The nanobody in this tutorial covers a patch of a DUF3291 domain-containing protein from Actinomadura. There, a helical stretch with both arginines and nonpolar side chains lies beside strands and a short loop.

Target sequence: MTRFVRFWKDGGGAAGDGPVHVSMNDYLVHRFRDVPRVARAGLRFRRAWPETEGALGLWLATAGDGRRQISVSVWREPADLKLFVHSPSHRQVVRDFRDAGALITTAWTAERLDRRLIWGQAVERLTGALPEARHH

Starting binder: QLQLVESGGGLVQPGGSLRLSCEASGFTSSILFTAWYRQAPGKQRELVAFITPDGSAVYADSVKGRFTISRDNAKNTVYLQMNSLRPEDTAIYYCAKLTPDDSLQGDLYWGKGTPVTVSS

The predicted pose of the binder on its target:
Amino acid sequence: MTRFVRFWKDGGGAAGDGPVHVSMNDYLVHRFRDVPRVARAGLRFRRAWPETEGALGLWLATAGDGRRQISVSVWREPADLKLFVHSPSHRQVVRDFRDAGALITTAWTAERLDRRLIWGQAVERLTGALPEARHH
Amino acid sequence: QLQLVESGGGLVQPGGSLRLSCEASGFTSSILFTAWYRQAPGKQRELVAFITPDGSAVYADSVKGRFTISRDNAKNTVYLQMNSLRPEDTAIYYCAKLTPDDSLQGDLYWGKGTPVTVSS
């Protein structure tokens, strides 16, 4: 069983009682020497999360020897995620790390903002308990 | 308030051993990892070893089999046992920690360094 060390951060957005959009990045770092700098990039986004437009929450996680770096971002709606993905800061991280690892992105809708529920859904996808769209 | 203090450096002959310590204080959050870096004169700082929260230890190829990273959570201390030392291990050794503590702005917090010299 894969064990994860995980950290939650509330976003600044207001959530209703309805569905939320969830995006998971499952990043496998190629070289162990790159693990600390990849983790630093994730923590810098985590620190800025309360100021990120439309963001409701963020799980960051790592497993095993630290090479697997996971983010699970929770959004009011898909458009908020698109705005974030196109931001200068996110584009810079993509440029900095595109060759440092392999990325799998998965998205789904959770019925409400519930960080425990959402983490369970993420774990199911990371361990293969549900069908994944990883390898097309 | 945050403090990392390295100790245990010094002068040692080739083939000898040293044990470095990194004692942390003031950290209120869980630590993602603790790392040892080193910087030889005229070179860039390089990663030597790190230890993750689940206890996994990772080493640079140049030190694998000779160096061991370990921790004592009760003392908030991470160790680097360095055996079979070589002249190319001569460097200033730095402890670094990464934590989700918001006061660190998602960056590595560095100790002051402890010098290690391996020479006849």

The binder's CDR3 lies along target residues A39 to R47, CDR1 meets target F7, P36 and L43, and CDR2 covers target V5, F32, V35 and D65. Numbering is sequential along each chain and follows no antibody scheme. All structures and outcomes here come from computation, and none is measured. Each trial is compared with the parent, the best design so far.

## Trial 1: L98F, P100F, L108E

Are L98F, P100F and L108E worth making? Prediction: probably not, as binding falls sharply.

In the parent, L98 rests against target A39, R40 and L43, P100 against target F7 and R46, and L108 against target R40. The variant cannot be placed reliably, so its contacts are unknown. Two new rings may crowd the helix.

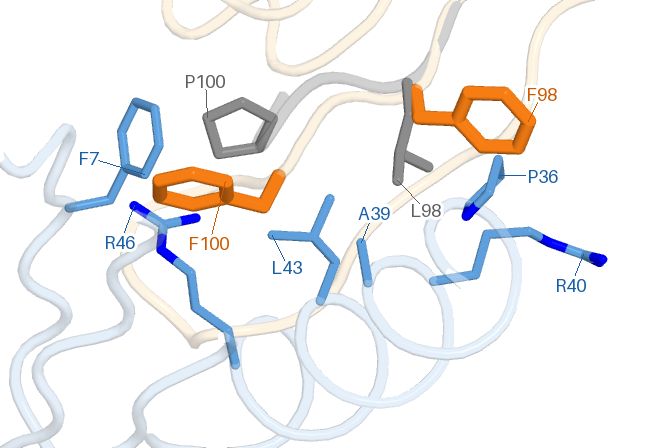
L98F and P100F overlaid on the parent's pose near target F7, L43 and R46, with old side chains gray, new ones orange and target residues blue. Only one of the repeated predictions is pictured each time, with dashes for its possible hydrogen bonds; the text goes by what most predictions agree on, which may be fewer bonds.

## Trial 2: P53F, P100D, Q105S

Is binding lower or higher after P53F, P100D and Q105S? Prediction: lower.

Binder P53 normally touches target V5, and Q105 touches target R47. The new pose is uncertain. Aspartate at binder position 100 might pair with target R46, but it probably suits target F7 less well than proline does.

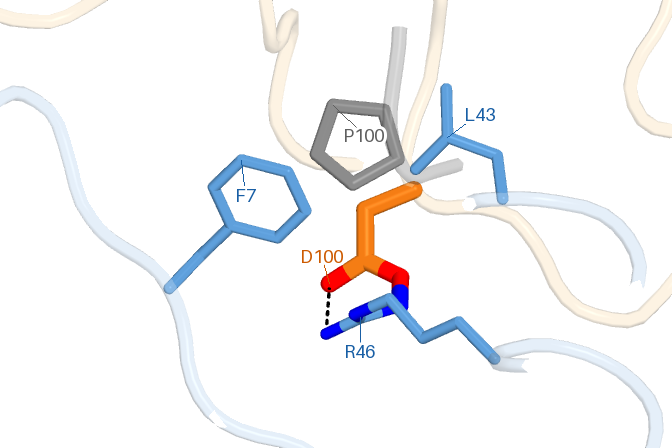
P100D with target F7, L43 and R46.

## Trial 3: L98D, P100Q, Q105W

Do L98D, P100Q and Q105W improve binding? Prediction: no, they make it much worse.

Polar groups replace the binder's nonpolar contacts with target L43 and F7, and a bulky ring replaces the glutamine beside target R47. No dependable pose emerges, but the cost of burying polar groups is a plausible cause.

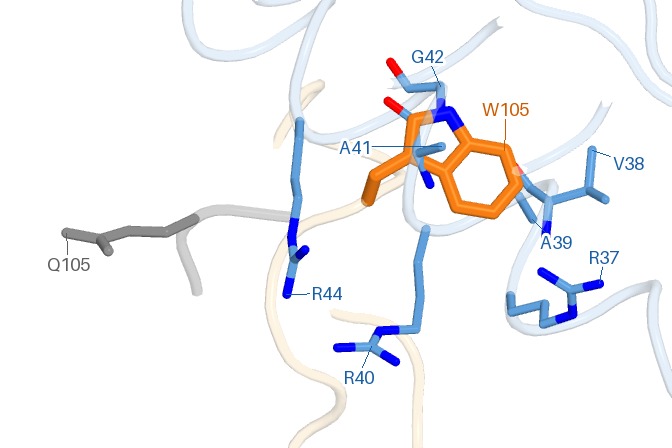
Q105W overlaid on the parent's pose, with target R40 and R44.

## Trial 4: F50W, P53D, D107K

Would F50W, P53D and D107K pay off? Prediction: probably not, given a large drop in binding.

The parent's F50 lies against target F32 and V35, while D107 forms salt bridges with target R40 and R44. Lysine would presumably repel those arginines, although the variant's placement is unresolved and either CDR2 substitution could contribute.

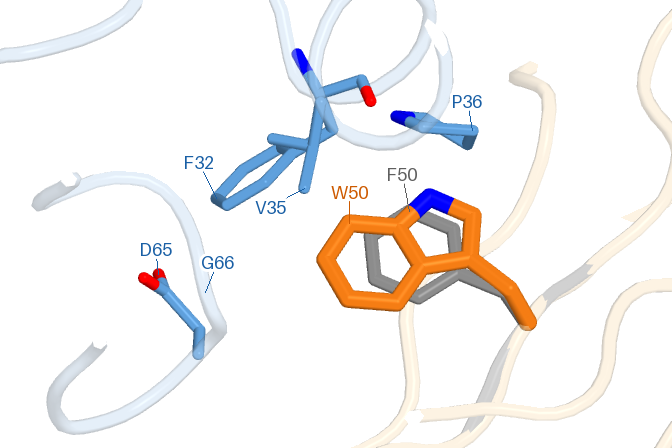
F50W overlaid on the parent's pose near target F32 and V35.

## Trial 5: G106Q, D107Y, L108Y

Does binding rise or fall with G106Q, D107Y and L108Y? Prediction: it falls steeply.

Binder G106 only grazes target R40, L43 and R44. All three positions grow, and the negative charge facing the arginines disappears. With no trustworthy pose, crowding and lost charge pairing both remain possible explanations.

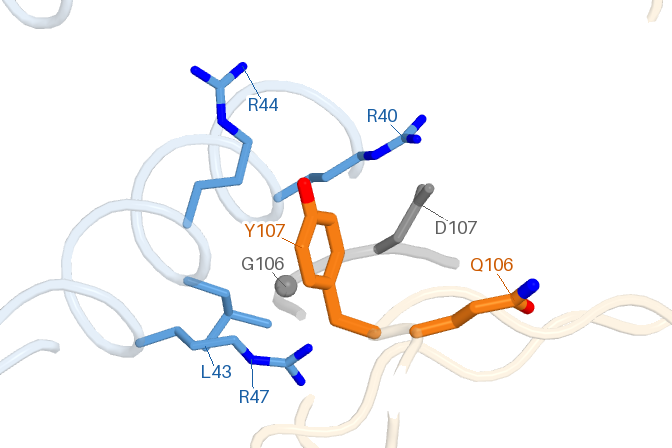
D107Y and G106Q with target R40, R44 and R47.

## Trial 6: D107W

Does D107W alone improve binding? Prediction: no, it weakens binding.

Where the tryptophan settles is unclear, but it cannot reproduce the aspartate's salt bridges to target R40 and R44. This single substitution suggests that a small acid suits the site better than a large ring.

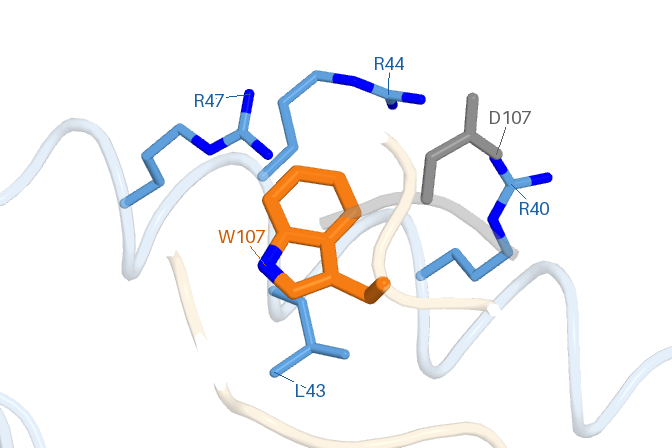
D107W with target R40, L43 and R44.

## Trial 7: F33Y, L98D, T99A

Is it worth combining F33Y, L98D and T99A? Prediction: probably not, as binding is far weaker.

In the parent, F33 sits on target P36 and T99 just brushes target L43. The variant has no reliable pose. As in trial 3, L98D puts a charge where leucine meets the helix, a likely cost that neither trial isolates.

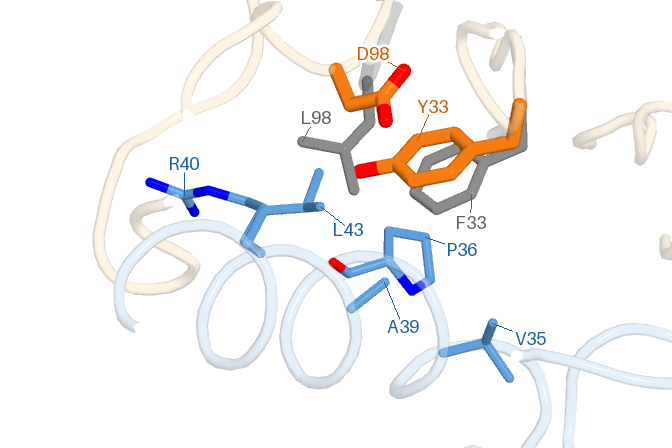
F33Y and L98D overlaid on the parent's pose near target P36, A39 and L43.

## Trial 8: F33W

Is binding lower or higher after F33W? Prediction: lower.

Tryptophan keeps the aromatic character of the binder residue facing target P36 but takes more room. Its contacts cannot be assigned, so limited space against the helix is only an inference.

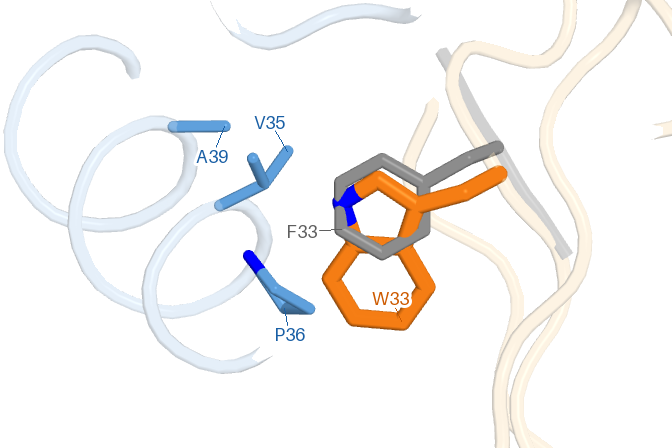
F33W with target V35, P36 and A39.

## Trial 9: L32R, L98Y, D107E

Do L32R, L98Y and D107E strengthen binding? Prediction: no, they weaken it greatly.

The parent's L32 nestles against target F7 and L43, a nonpolar setting that probably disfavors arginine. Tyrosine adds bulk at binder position 98, and glutamate lengthens the acid at 107. The pose is uncertain, and the effects cannot be separated.

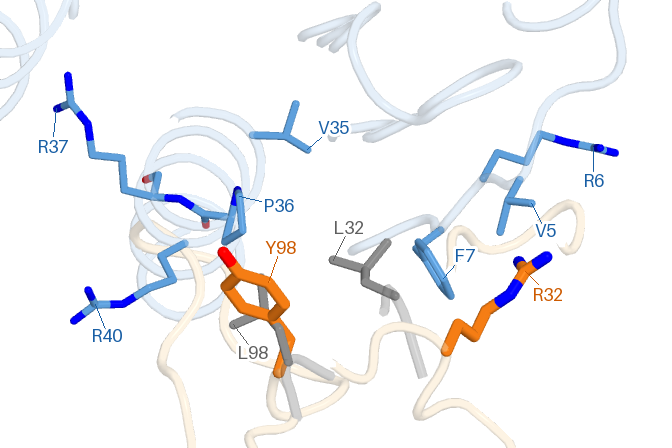
L98Y and L32R overlaid on the parent's pose, with target F7, P36 and R40.

## Trial 10: S30N, F33L, G106Y

Are S30N, F33L and G106Y worth making? Prediction: probably yes, with a large gain in binding.

Binder N30 and L33 keep their predecessors' contacts with target F7 and P36. Where glycine only skimmed the helix, Y106 makes a backbone hydrogen bond to target R47, and binder L104 gains one too. Binder D107 now touches target L43 but loses its salt bridge to R44.

CDR3 may be better seated, and leucine may fit more easily beside target P36, but no substitution can take sole credit. This variant becomes the parent.

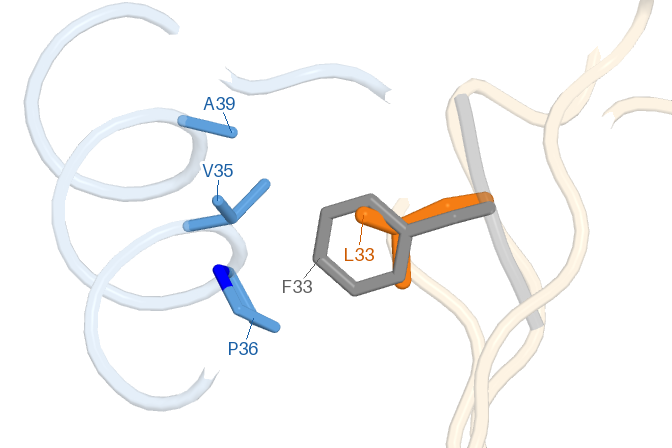
F33L with target V35, P36 and A39.

## Trial 11: L108D

Does L108D lower or raise binding? Prediction: it lowers binding sharply.

Binder L108 leans on target R40, and the aspartate variant cannot be placed with confidence. An acid beside arginine looks attractive, but arginine also has a hydrocarbon stem, which leucine may cover better.

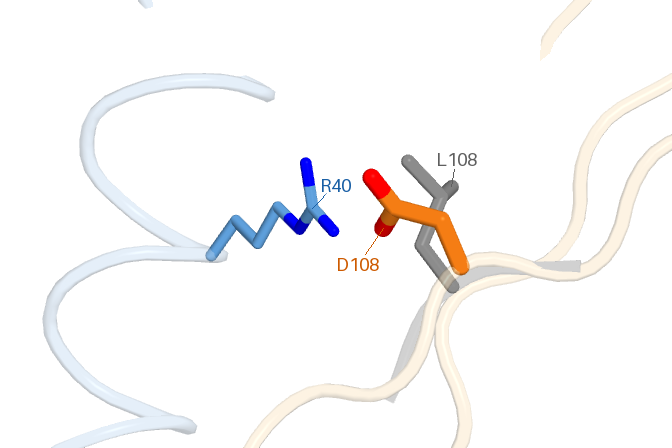
L108D overlaid on the parent's pose beside target R40.

## Trial 12: P100I

Does P100I improve binding? Prediction: no, it makes binding much worse.

Binder P100 touches target F7 and shares a backbone hydrogen bond with target R46. Isoleucine is also nonpolar, yet yields no dependable pose. Proline's compact ring and restricted backbone may hold the loop in the shape these contacts require.

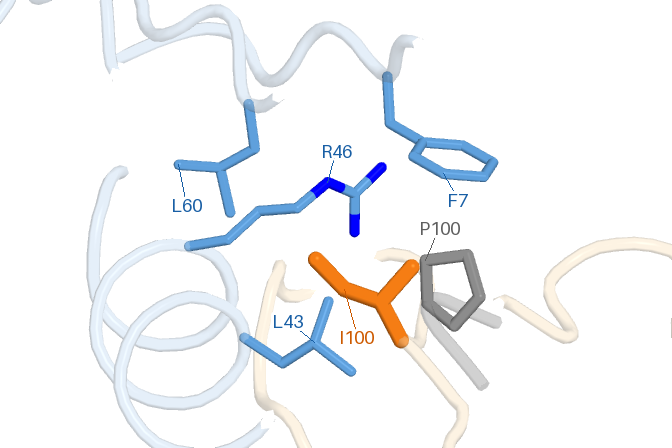
P100I overlaid on the parent's pose near target F7, L43 and R46.

## Trial 13: Q105P

Would Q105P pay off? Prediction: probably yes, as binding increases.

Both glutamine and proline make only glancing contact with target R47, so the contacts do not explain the gain. Proline may steady CDR3 in its bound shape. Q105P is carried forward.

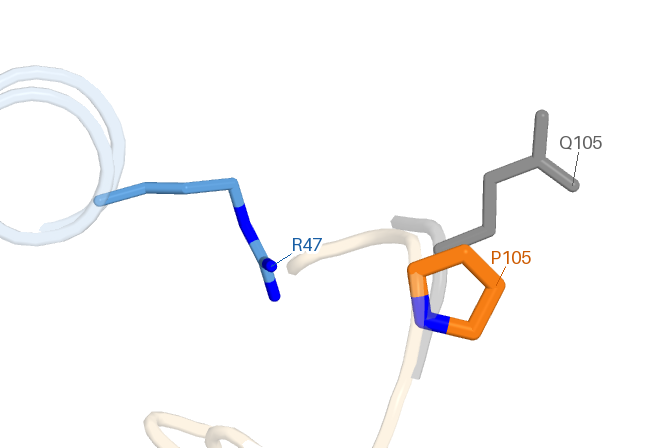
Q105P beside target R47.

## Trial 14: Y106D

Is binding lower or higher after Y106D? Prediction: lower.

The binder's new aspartate forms a salt bridge with target R40, but the position loses its backbone hydrogen bond to target R47. The charge pair apparently fails to make up for that bond or for the ring. The parent keeps Y106.

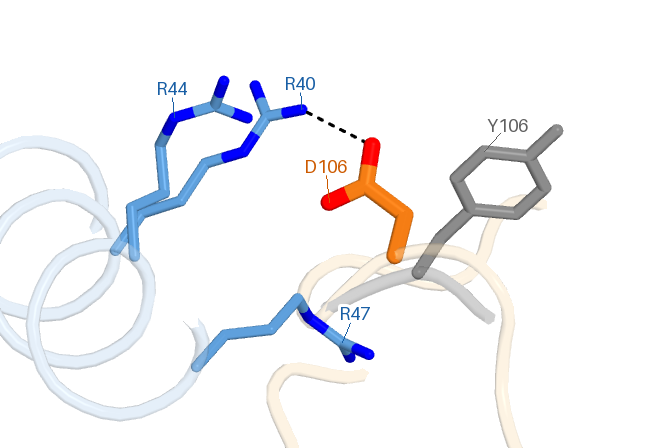
Y106D with target R40, R44 and R47.

## Trial 15: L32F, T52I, V58N

Do L32F, T52I and V58N improve binding? Prediction: yes.

Binder F32 retains the contact with target F7 and trades target L43 for A39 and T62. Binder I52 rests on target D65, which threonine scarcely reached. Binder N58 stays against target F32 and adds a hydrogen bond to D65. Elsewhere, binder D107 switches its salt bridge from target R47, its partner in the current parent, to R40.

Fuller packing and the new hydrogen bond may both help. All three substitutions pass into the parent.

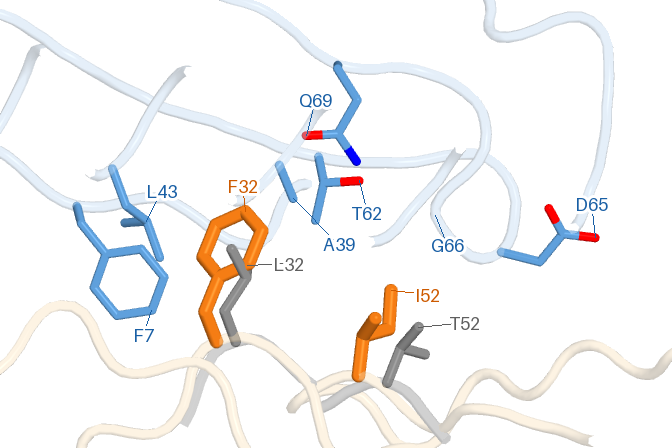
L32F and T52I with target F7, A39, T62 and D65.

## Trial 16: S56G, D102N, L108I

Is it worth adding S56G, D102N and L108I? Prediction: not for binding, which stays about the same.

Binder G56 gives up serine's contact with target D65. Binder N102 replaces salt bridges to target K9 and R46 with hydrogen bonds and touches R47, while I108 still covers target R40. Binder I52 gains target T62, and L33 loses target P36. These exchanges may be minor or may cancel, and the parent stands.

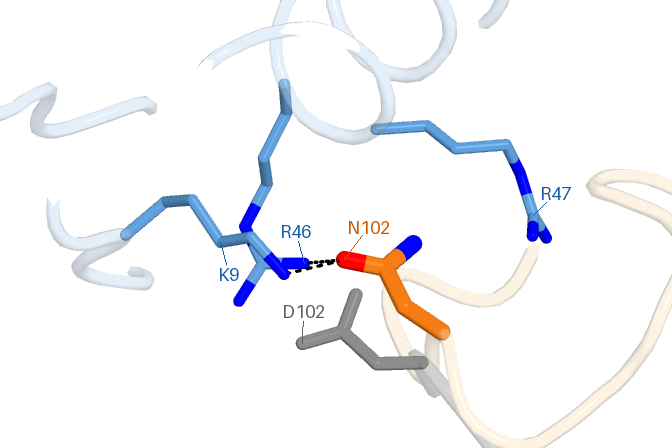
D102N with target K9, R46 and R47.

## Trial 17: N58W, P100E, P105E

Does binding rise or fall with N58W, P100E and P105E? Prediction: it falls a long way.

The binder loses the asparagine that bonds to target D65, along with both CDR3 prolines. No reliable pose results. Extra acids near target R46 and R47 seem unable to offset what may be a looser loop.

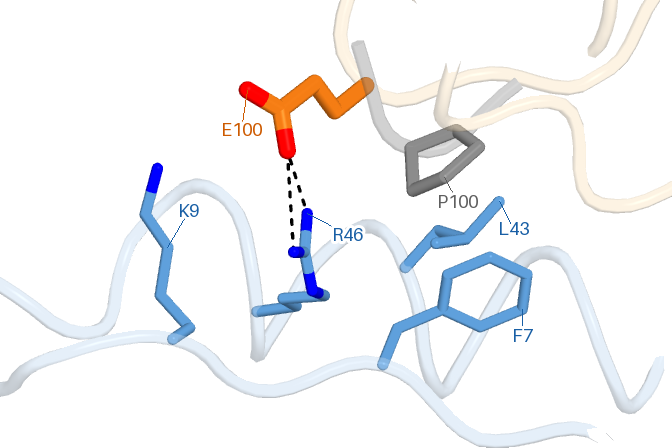
P100E with target F7, K9 and R46.

## What the predictions favor

The highest-ranked variant comes from trial 15 and carries S30N, L32F, F33L, T52I, V58N, Q105P and G106Y. It is predicted to bind far better than the start.

Its sequence: QLQLVESGGGLVQPGGSLRLSCEASGFTSNIFLTAWYRQAPGKQRELVAFIIPDGSANYADSVKGRFTISRDNAKNTVYLQMNSLRPEDTAIYYCAKLTPDDSLPYDLYWGKGTPVTVSS

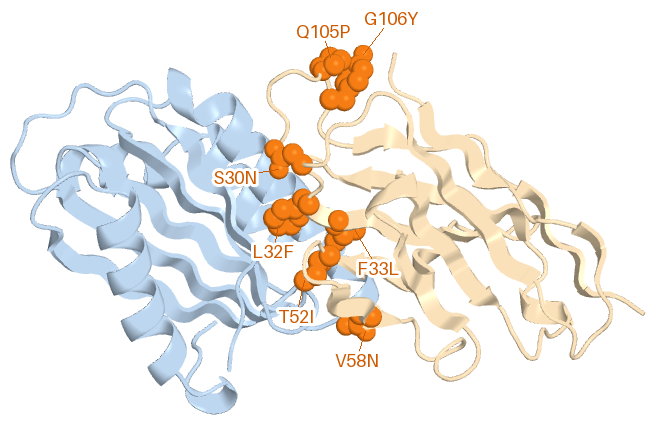
The whole final complex, with the target pale blue, the binder pale orange and side chains that differ from the start as orange spheres.

The predictions favor nonpolar cover across the helix and neighboring strands. Binder F32 and P100 meet target F7, while L33 and L98 meet target P36, with L98 extending to R40 and L43. Binder L47 and F50 cover target F32. Binder I52 and the hydrogen-bonding N58 engage target D65, though their benefit is seen only together with L32F.

Around the target's basic residues, placement appears to matter more than net charge. The favored binder has a small acid at 107 and an aliphatic side chain at 108 for target R40, prolines at 100 and 105, and tyrosine at 106, with backbone hydrogen bonds to target R46 and R47. Binder D102 pairs with target K9 and R46, although asparagine is tolerated in one combination.

Single substitutions argue against tryptophan at binder positions 33 and 107, isoleucine at 100, and aspartate at 106 or 108. Combined substitutions also caution, less directly, against replacing L98 or putting a positive charge at 32 or 107.